Editing a minibinder against glutamate racemase

The starting design was a 66-residue minibinder that lay against bacterial glutamate racemase, with its third strand paired to a target strand and its helix beside a neighboring patch. All structures and binding outcomes described here were computed, and none came from an experiment.

Target sequence: MKRIALIHTVGSVYSSFETQLRSVLGEEVLIHNILDDFLATNPIEVGRFTETNVQRLRCDIQSAVLTGCDVVVTSCSTLSPAVERLKGEFSTPIITIDDAMASKAVETGSSLVVLATAHSTVEPTLEKLRRTAKEQGKAISVEAFVCTEAIAALRRGEKEEHDRLVLELSHKAKHAHVCVLAQASMAHMEEPIHQLLTIPVFSSPRLCMEQVAAFLKTLD

Starting design: QRPVVVLEKETPEYSLRFTQLERGEFRVTLTDKEEEGRLSIGISSFYMDKLLANGYYFDEEGRLRK

The predicted pose of the binder on its target:
Amino acid sequence: MKRIALIHTVGSVYSSFETQLRSVLGEEVLIHNILDDFLATNPIEVGRFTETNVQRLRCDIQSAVLTGCDVVVTSCSTLSPAVERLKGEFSTPIITIDDAMASKAVETGSSLVVLATAHSTVEPTLEKLRRTAKEQGKAISVEAFVCTEAIAALRRGEKEEHDRLVLELSHKAKHAHVCVLAQASMAHMEEPIHQLLTIPVFSSPRLCMEQVAAFLKTLD
Amino acid sequence: QRPVVVLEKETPEYSLRFTQLERGEFRVTLTDKEEEGRLSIGISSFYMDKLLANGYYFDEEGRLRK
């Protein structure tokens, strides 16, 4: 029986990610979850992703590997730069939440716009797109637009205001080949933004889960 | 409202520029380096979130205010 280990930093993601992943998988698997909320809060508290944060993530990955899993999946894009530094230390494959989205975006077009509601997700997302383009031998232009009032609205429980602000921000992407949504909280906006702009719109969670499903099939 | 660069950050591989377009709305650009460059202590994206969460904002001249 195939085995997956998941590493989360946000409790709400932990509670929903496994359920959504199982709905995408066409087979029974063993799933183990590790929640390290310190890795979501401490970098914001201190203003950077520290070397101590990297060492903590290394421990989390090692703990995941000790389950005997076939693959480790990290569900938070702010971990992705650290995972890139660490993954060579492990023989177990590690998939980051944004690997598949970055590949799809870069394959689809060369002019990319990233939309976000918090700055902490922007740099990891831009770096992932940059690295992915280099690996594919493609030249891209990429920039991000951030509406911080949108996440403030979401934190107040004003979901309609959040969505309105995100949709308004999406006009920044109207001339791009591809629009990327940097945060899982924006994923439901894929279809509205696509309908508005008529360009491809990608977010990470769905594509990540499809990548995991495809990877598991290679183990048959 | 005129775009104002509010922060720049460099890493060995790229630089980031944060431009405020209007209050609460930003453009972030990444410029790739052809070779490994100077290291800067990059706290920009997490630090920006920390400041904004604590009631700070940038005025139209790019000055940090509370």
């Amino acid at each position: 029986m195939k085995r997956i280990a998941l590493i989360h930093t946000v409790g709400s993601v932990y509670s929903s990610f496994e359920t959504q992943l199982r709905s995408v998988l066409g087979e029974e698997v063993l799933i183990h979850n590790i929640l390290d909320d310190f890795l979501a809060t401490n970098p914001i508290e201190v203003g950077r992703f520290t070397e101590t944060n990297v060492q903590r993530l290394r421990c989390d990955i090692q703990s995941a590997v000790l389950t005997g899993c076939d693959v480790v999946v990290t569900s938070c894009s702010t971990l992705s730069p650290a995972v890139e530094r660490l993954k060579g230390e492990f023989s177990t494959p590690i998939i980051t939440i944004d690997d598949a989205m970055a590949s799809k975006a870069v394959e689809t077009g060369s002019s990319l716009v990233v939309l976000a509601t918090a700055h902490s997700t922007v740099e990891p997302t831009l770096e992932k797109l940059r690295r992915t383009a280099k690996e594919q031998g493609k030249a891209i232009s990429v920039e991000a637009f951030v509406c911080t009032e949108a996440i403030a609205a979401l934190r107040r429980g004003e979901k309609e205001e959040h969505d309105r602000l995100v949709l308004e921000l999406s006009h920044k992407a109207k001339h791009a080949h591809v629009c990327v949504l940097a945060q899982a909280s924006m994923a439901h906006m894929e279809e509205p933004i696509h309908q508005l702009l008529t360009i491809p719109v990608f977010s990470s969670p769905r594509l990540c889960m499809e990548q995991v499903a495809a990877f598991l099939k290679t183990l048959d | 409202q005129r775009p104002v660069v509010v922060l720049e950050k460099e890493t060995p591989e790229y630089s980031l520029r944060f431009t405020q377009l209007e209050r609460g709305e930003f453009r972030v650009t990444l410029t790739d380096k052809e070779e490994e460059g100077r290291l800067s202590i990059g706290i920009s994206s997490f630090y920006m979130d920390k400041l904004l969460a604590n009631g700070y904002y940038f005025d139209e001249e790019g000055r940090l205010r509370k």

The backbones of binder Gly24, Phe26 and Val28 hydrogen-bonded to those of target Thr148, Val146 and Ala144, respectively. Binder Phe18, Phe26, Ser45, Met48 and Asp49 surrounded target His119, while binder Lys9 and Tyr14 engaged target Glu123. Each trial modified the parent, meaning the best design up to that point.

Trial 1 made F18Y/D32A/G42Q. Phe18 had touched target His119, Asp32 had formed salt bridges with target Arg130 and Lys134, and Gly42 had no regular partner. The variant scored below the parent and could not be placed reliably. Losing the salt bridges may have mattered, but the three effects were inseparable.

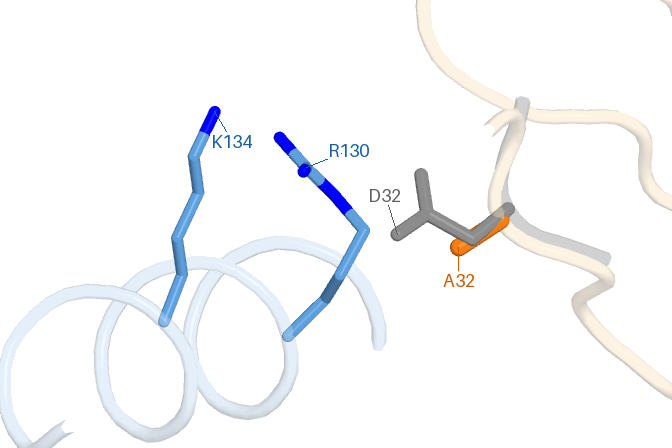
D32A is shown near target Arg130 and Lys134, with the old side chain gray, the new one orange and target residues blue. Each close-up shows one of several predicted models, with close polar atoms joined by dashes; the text follows the consensus of the predictions, so the two can differ.

Trial 2 introduced L30R/G42Q/S44R. Leu30, on the third strand, had rested against target Leu126 and Arg130, whereas helix residues Gly42 and Ser44 lacked lasting contacts. Binding was predicted to be worse, with no clear placement. An arginine at position 30 might have been repelled by target Arg130.

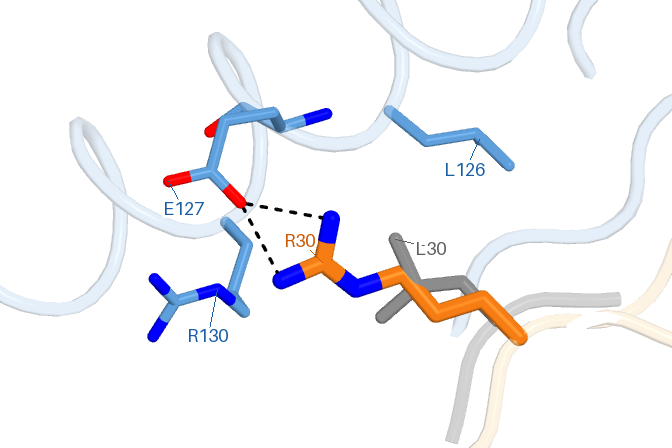
L30R is shown with target Leu126, Glu127 and Arg130.

Trial 3 combined E25V/D32A/L39E. Glu25, on the third strand, had touched target Leu169 and paired with target Lys172. Asp32 had its salt bridges, and Leu39 in the helix had no consistent contact. The variant was predicted to bind better and became the parent. Val25 grazed target Val146, Cys147 and Leu169, a nonpolar patch that plausibly suited it. Ala32 still met target Arg130, Glu39 found no partner, and the helix gained contacts with target Ile44, Val46 and Ser120. The lost salt bridges were evidently dispensable in this combination.

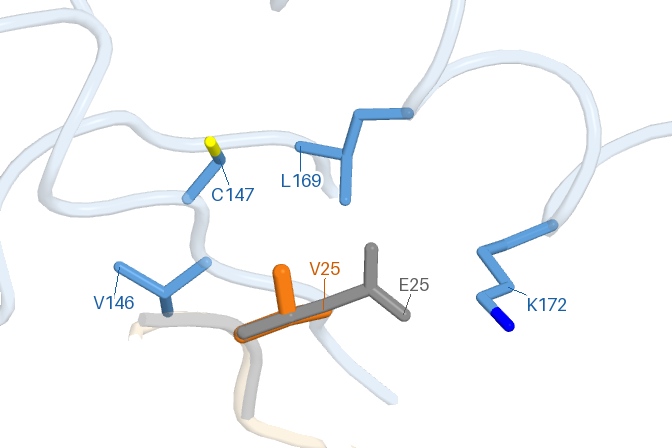
E25V is shown with target Val146, Cys147, Leu169 and Lys172.

Trial 4 made E13Y/L21D/L30Q. Loop residue Glu13 had brushed target Arg130, Leu21 had lain on target Phe145, and Leu30 on target Leu126 and Arg130. The set was computed to be strongly unfavorable, and no dependable arrangement emerged. Making both leucines polar probably weakened hydrophobic packing.

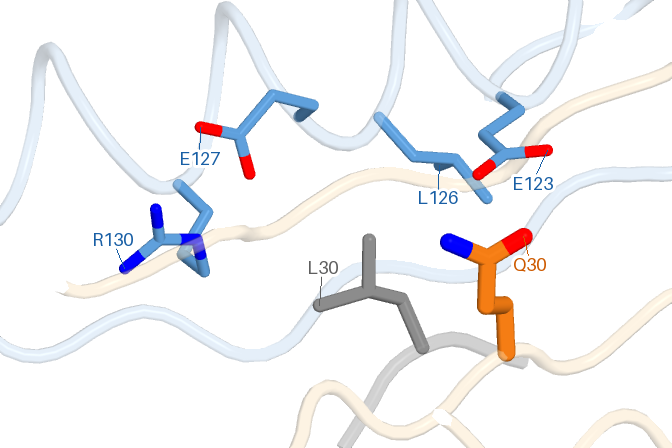
L30Q is overlaid on the parent's pose, with target Leu126 and Arg130.

Trial 5 tested E22R, at a second-strand position with no steady partner. It scored level with the parent and was not kept. Arg22 formed salt bridges with target Glu149 and Glu168, but such pairs may barely repay the cost of drawing charges out of water.

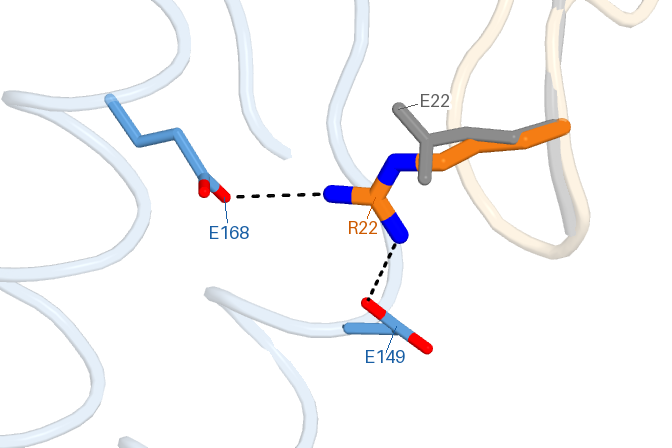
E22R is shown with target Glu149 and Glu168.

Trial 6 tested F26N. The Phe26 ring had packed against target His119 and Thr148 while its backbone paired with target Val146. The variant was predicted to bind far more weakly and had no reliable placement. Asparagine can make the same backbone bonds, so this single edit pointed to the ring's packing, and perhaps phenylalanine's preference for strands, as important.

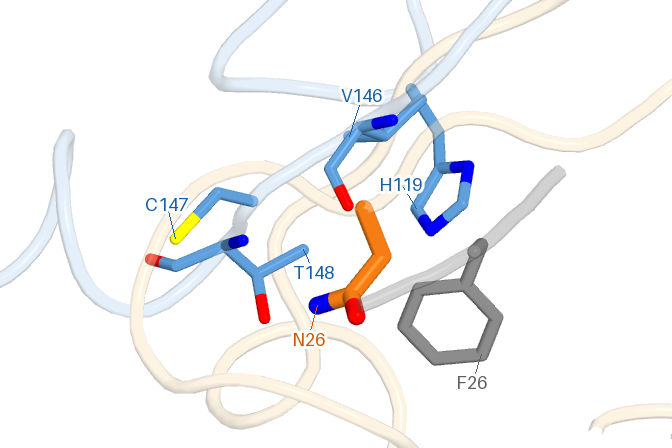
F26N is overlaid on the parent's pose, with target His119, Val146 and Thr148.

Trial 7 introduced F26I/R27D/Y47S, replacing the same ring, the neighboring Arg27 that lay on target Phe145, and helix residue Tyr47, which skimmed target Gly47. It scored far below the parent, and its position was uncertain. Isoleucine may have filled the ring's space poorly, and aspartate lacks arginine's long surface for covering an aromatic partner.

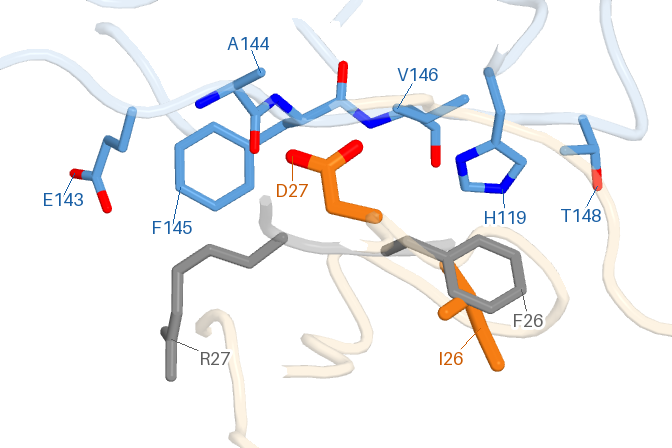
F26I/R27D is overlaid on the parent's pose, with target His119, Phe145 and Thr148.

Trial 8 made L30M, changing the leucine against target Leu126 and Arg130. Predicted binding was essentially unchanged, and the parent stayed. Met30 kept both contacts and also reached target Glu127, suggesting that a flexible nonpolar chain could stand in for leucine.

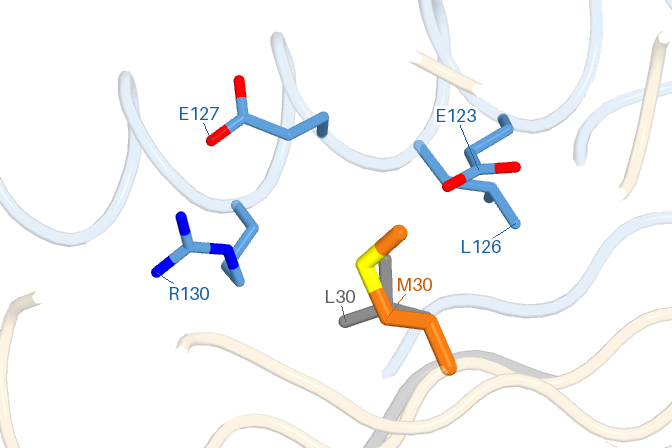
L30M is shown with target Leu126, Glu127 and Arg130.

Trial 9 combined R23L/G24I/I43F. In the loop, Arg23 had no regular contact and Gly24 hydrogen-bonded to target Thr148. In the helix, Ile43 lightly touched target Gly47, Arg48, Phe49 and Glu123. The variant was predicted to bind much worse and could not be positioned with confidence. Glycine permits backbone angles that isoleucine resists, so the entry to the paired strand may have been distorted.

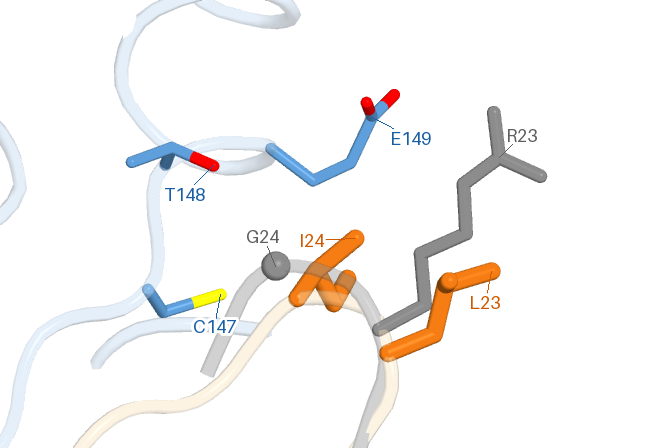
R23L/G24I is shown with target Cys147, Thr148 and Glu149.

Trial 10 made L30V/S45Q/F46S. Besides shortening Leu30, it replaced Ser45, which hydrogen-bonded to the target backbone at His119 and Glu123, and Phe46, which spread over target residues including Pro43, Ile44, Gly47 and Ser120. The combination was computed to be highly unfavorable, leaving no trustworthy pose. Removing the helix's broad aromatic contact was a likely cause, though glutamine might also have crowded position 45.

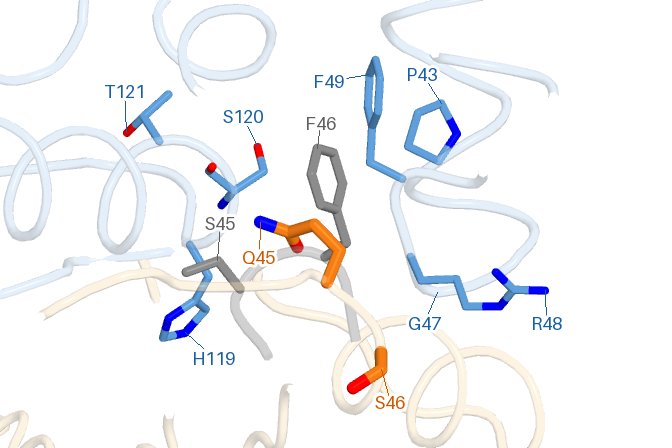
S45Q/F46S is overlaid on the parent's pose, with target Pro43, Gly47, His119 and Ser120.

Trial 11 introduced L16D/F26N/Y47F. Leu16, on the second strand, had touched target Glu123, Phe26 had met target His119 and Thr148, and Tyr47 had grazed target Gly47. The variant scored far below the parent, without a clear placement. F26N alone had done likewise, so little could be learned about its companions.

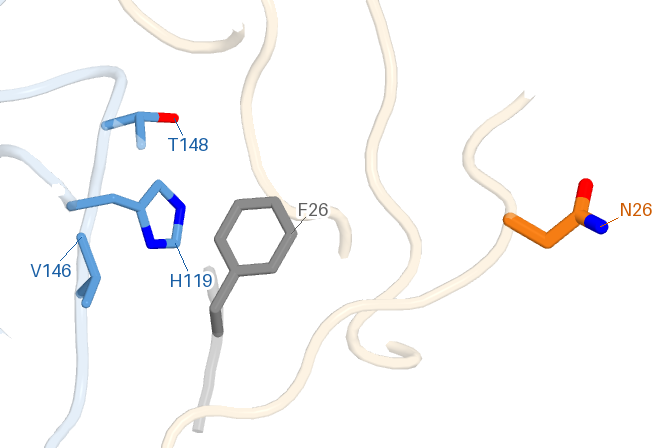
F26N is shown on the parent's pose beside target His119, Val146 and Thr148.

Trial 12 made F26Y/R27E/Y47R, at residues facing target His119, Phe145 and Gly47, respectively. Much weaker binding was predicted, and the pose was unresolved. Tyrosine kept the ring, but its hydroxyl may have fitted poorly, or Glu27 may have failed to replace arginine's packing.

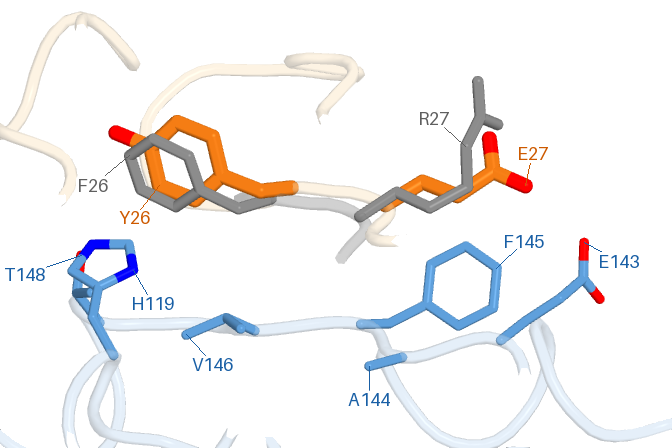
F26Y/R27E is shown with target His119, Glu143, Phe145 and Thr148.

Trial 13 changed the helix with S44E/K50Y/A53D. Ser44 had hydrogen-bonded to target Glu123, Lys50 had lain along target Ile44 through Gly47, bonding to the Val46 backbone, and Ala53 had brushed target Ile44. The set was computed to be about neutral and was not carried forward. Glu44 retained a backbone bond to target Glu123, Tyr50 kept most of the packing, and Asp53 paired with target Arg155. That salt bridge may have offset the lost hydrogen bonds.

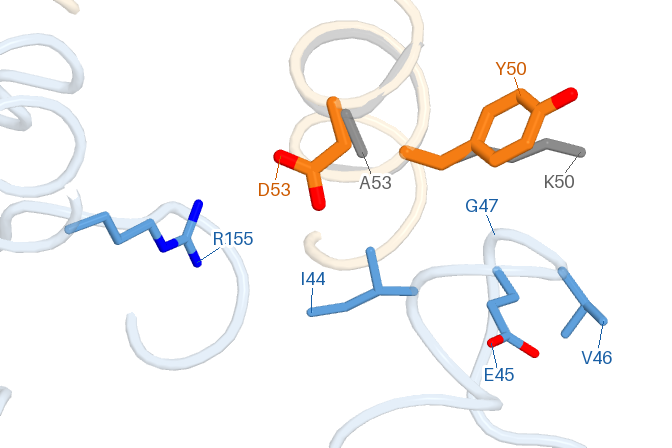
K50Y/A53D is shown with target Ile44, Glu45, Gly47 and Arg155.

Trial 14 tested T31E, at a third-strand position with no lasting target contact. It scored above the parent and replaced it. Glu31 had no steady partner either. Elsewhere, binder Tyr14 gained packing on target Arg130, and the helix gave up the contacts acquired in trial 3. These changes did not explain the improvement.

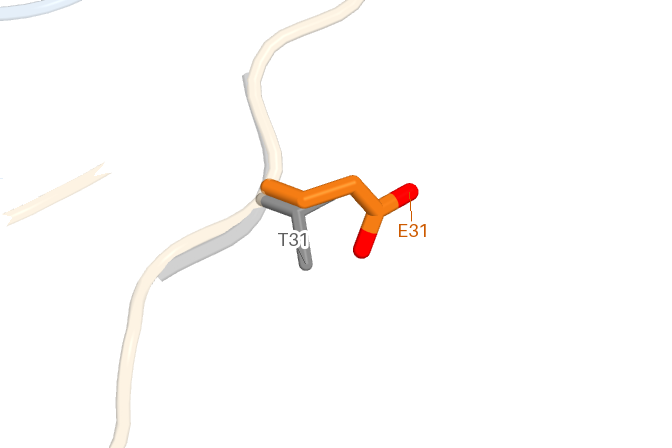
T31E is shown, with no target residue near enough to draw.

Trial 15 combined L30V/G42Q/K50Y. Leu30 had packed against target Leu126 and Arg130, Gly42 had no regular partner, and Lys50 had touched target Ile44. The variant was predicted to bind far more tightly and became the parent. Gln42 hydrogen-bonded to the backbone of target Ser120 and lay against target Glu123 and Pro124. The Val30 backbone bonded to target Arg130, while Tyr50 made no consistent contact. Binder Arg38 and Ile41 took over target Glu123 from Lys9 and Tyr14. Each edit had appeared before in a set that brought no gain, so the benefit probably depended on context, perhaps with a smaller residue 30 letting the helix settle where Gln42 could reach.

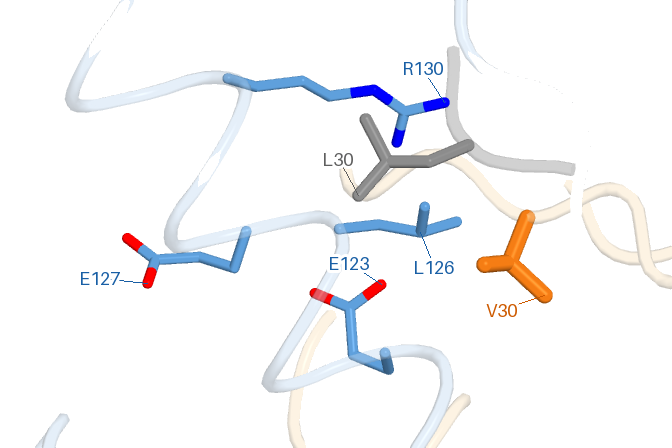
L30V is shown with target Glu123, Leu126, Glu127 and Arg130.

Trial 16 made V28Y/V30Y/D49S. Val28 had touched target Val122, Val30 had bonded to target Arg130, and Asp49 had hydrogen-bonded to the backbone of target His119 and Ser120 and to the serine side chain. The result scored far below the parent. Tyr28 kept its strand pairing and added a bond to target His119, and Tyr30 rested on target Arg130. Of the hydrogen bonds at position 49, however, only that to the target Ser120 backbone survived. Binder Phe26 lost its packing on target Thr148, as did Arg38 on target Glu123 and Glu127. The bulky rings may have displaced their neighbors while serine loosened the helix's hold.

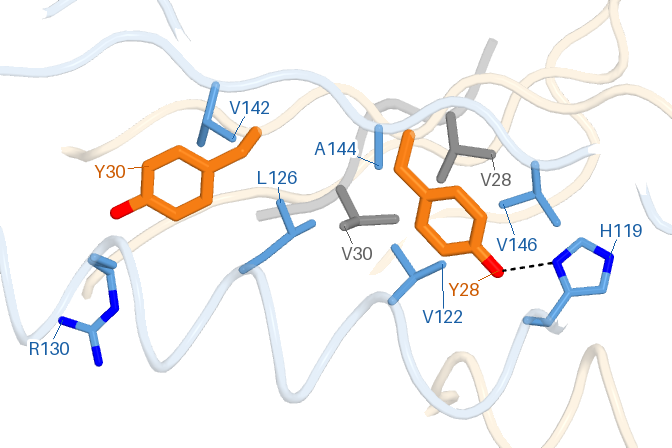
V28Y/V30Y is shown with target His119, Val122, Arg130 and Ala144.

Trial 17 introduced V30L/E31V/Q42G. Val30 had bonded to target Arg130, Glu31 had just grazed it, and Gln42 had engaged target Ser120, Glu123 and Pro124. Binding was predicted to be much worse. The binder shifted, Leu30 returned to target Leu126 and Arg130, Val31 had no steady partner, and Gly42 only brushed target Arg48. Target Glu123 passed back to binder Lys9 and Tyr14, suggesting that the rearrangement of trial 15 had been undone.

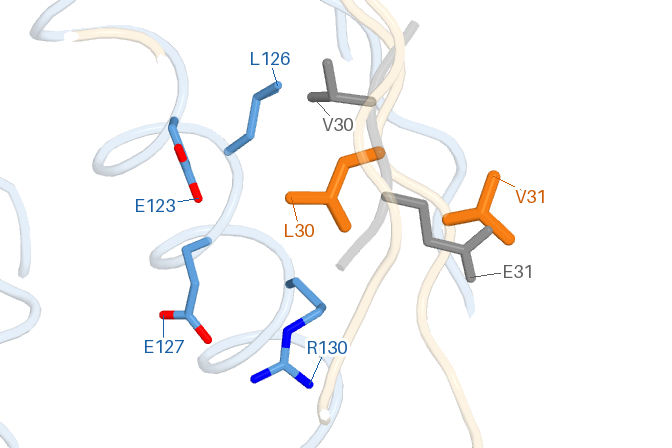
V30L/E31V is shown with target Glu123, Leu126, Glu127 and Arg130.

Trial 18 made V30L/E39Q/Q42D, again replacing Val30 and Gln42, along with Glu39, which now formed a salt bridge with target Arg48. The set was computed to be strongly unfavorable. In a shifted pose, Leu30 regained its old packing, Gln39 met target Pro81, Glu84, Arg85 and Arg131, and Asp42 scarcely touched target Arg48 and Glu123. Aspartate might have been repelled by target Glu123, but the glycine variant had fared similarly, so losing glutamine or restoring leucine was the simpler explanation.

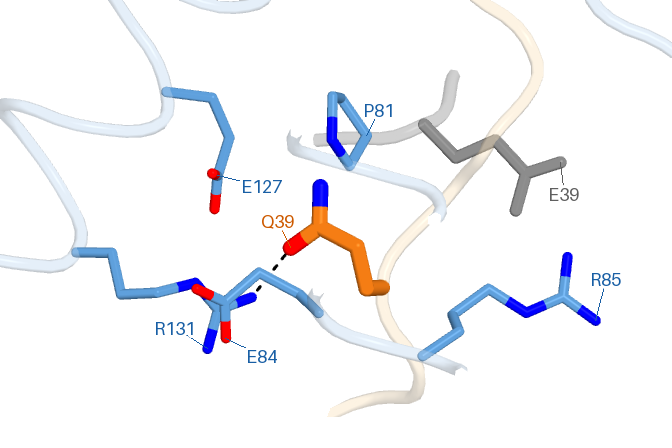
E39Q is shown with the parent laid onto the new pose, near target Pro81, Glu84, Arg85 and Arg131.

The best design came from trial 15 and carried E25V/L30V/T31E/D32A/L39E/G42Q/K50Y. It was predicted to bind far better than the starting design, with a confidently modelled interface.

Final design: QRPVVVLEKETPEYSLRFTQLERGVFRVTVEAKEEEGRESIQISSFYMDYLLANGYYFDEEGRLRK

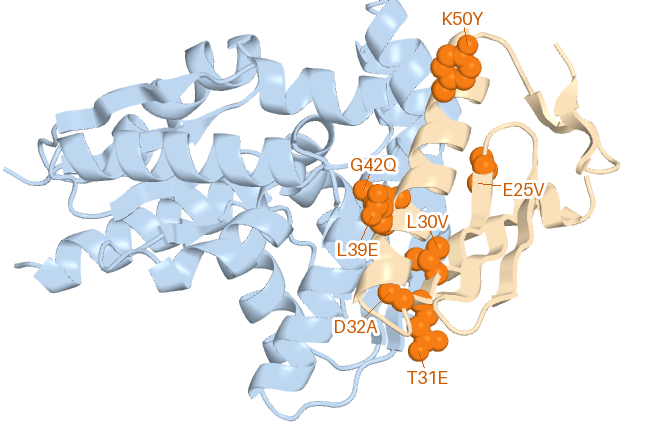
The final complex is shown with the target pale blue, the binder pale orange and the side chains that differ from the start as orange spheres.

The predictions favored a binder strand paired with target Ala144 through Thr148. Phenylalanine at binder position 26, against target His119 and Thr148, had the most direct support. Evidence from combined edits also favored glycine at 24, a compact nonpolar residue at 28, and leucine at 21 and arginine at 27 to cover target Phe145. On the helix, the predictions favored an aromatic ring at 46 against target Ile44 and Gly47, and aspartate at 49 to hydrogen-bond with target His119 and Ser120. Glutamine at 42 together with valine at 30 accompanied the best pose, in which binder Arg38 and Glu39 paired with target Glu123 and Arg48.

The predictions disfavored replacing binder Phe26, as well as combinations that made nonpolar contact residues polar, added bulk at 24 or 28, or removed Val30 and Gln42 together. Extra salt bridges at the rim brought no computed gain, so this target appeared to want close packing and well-placed hydrogen bonds to its backbone more than added charge pairs.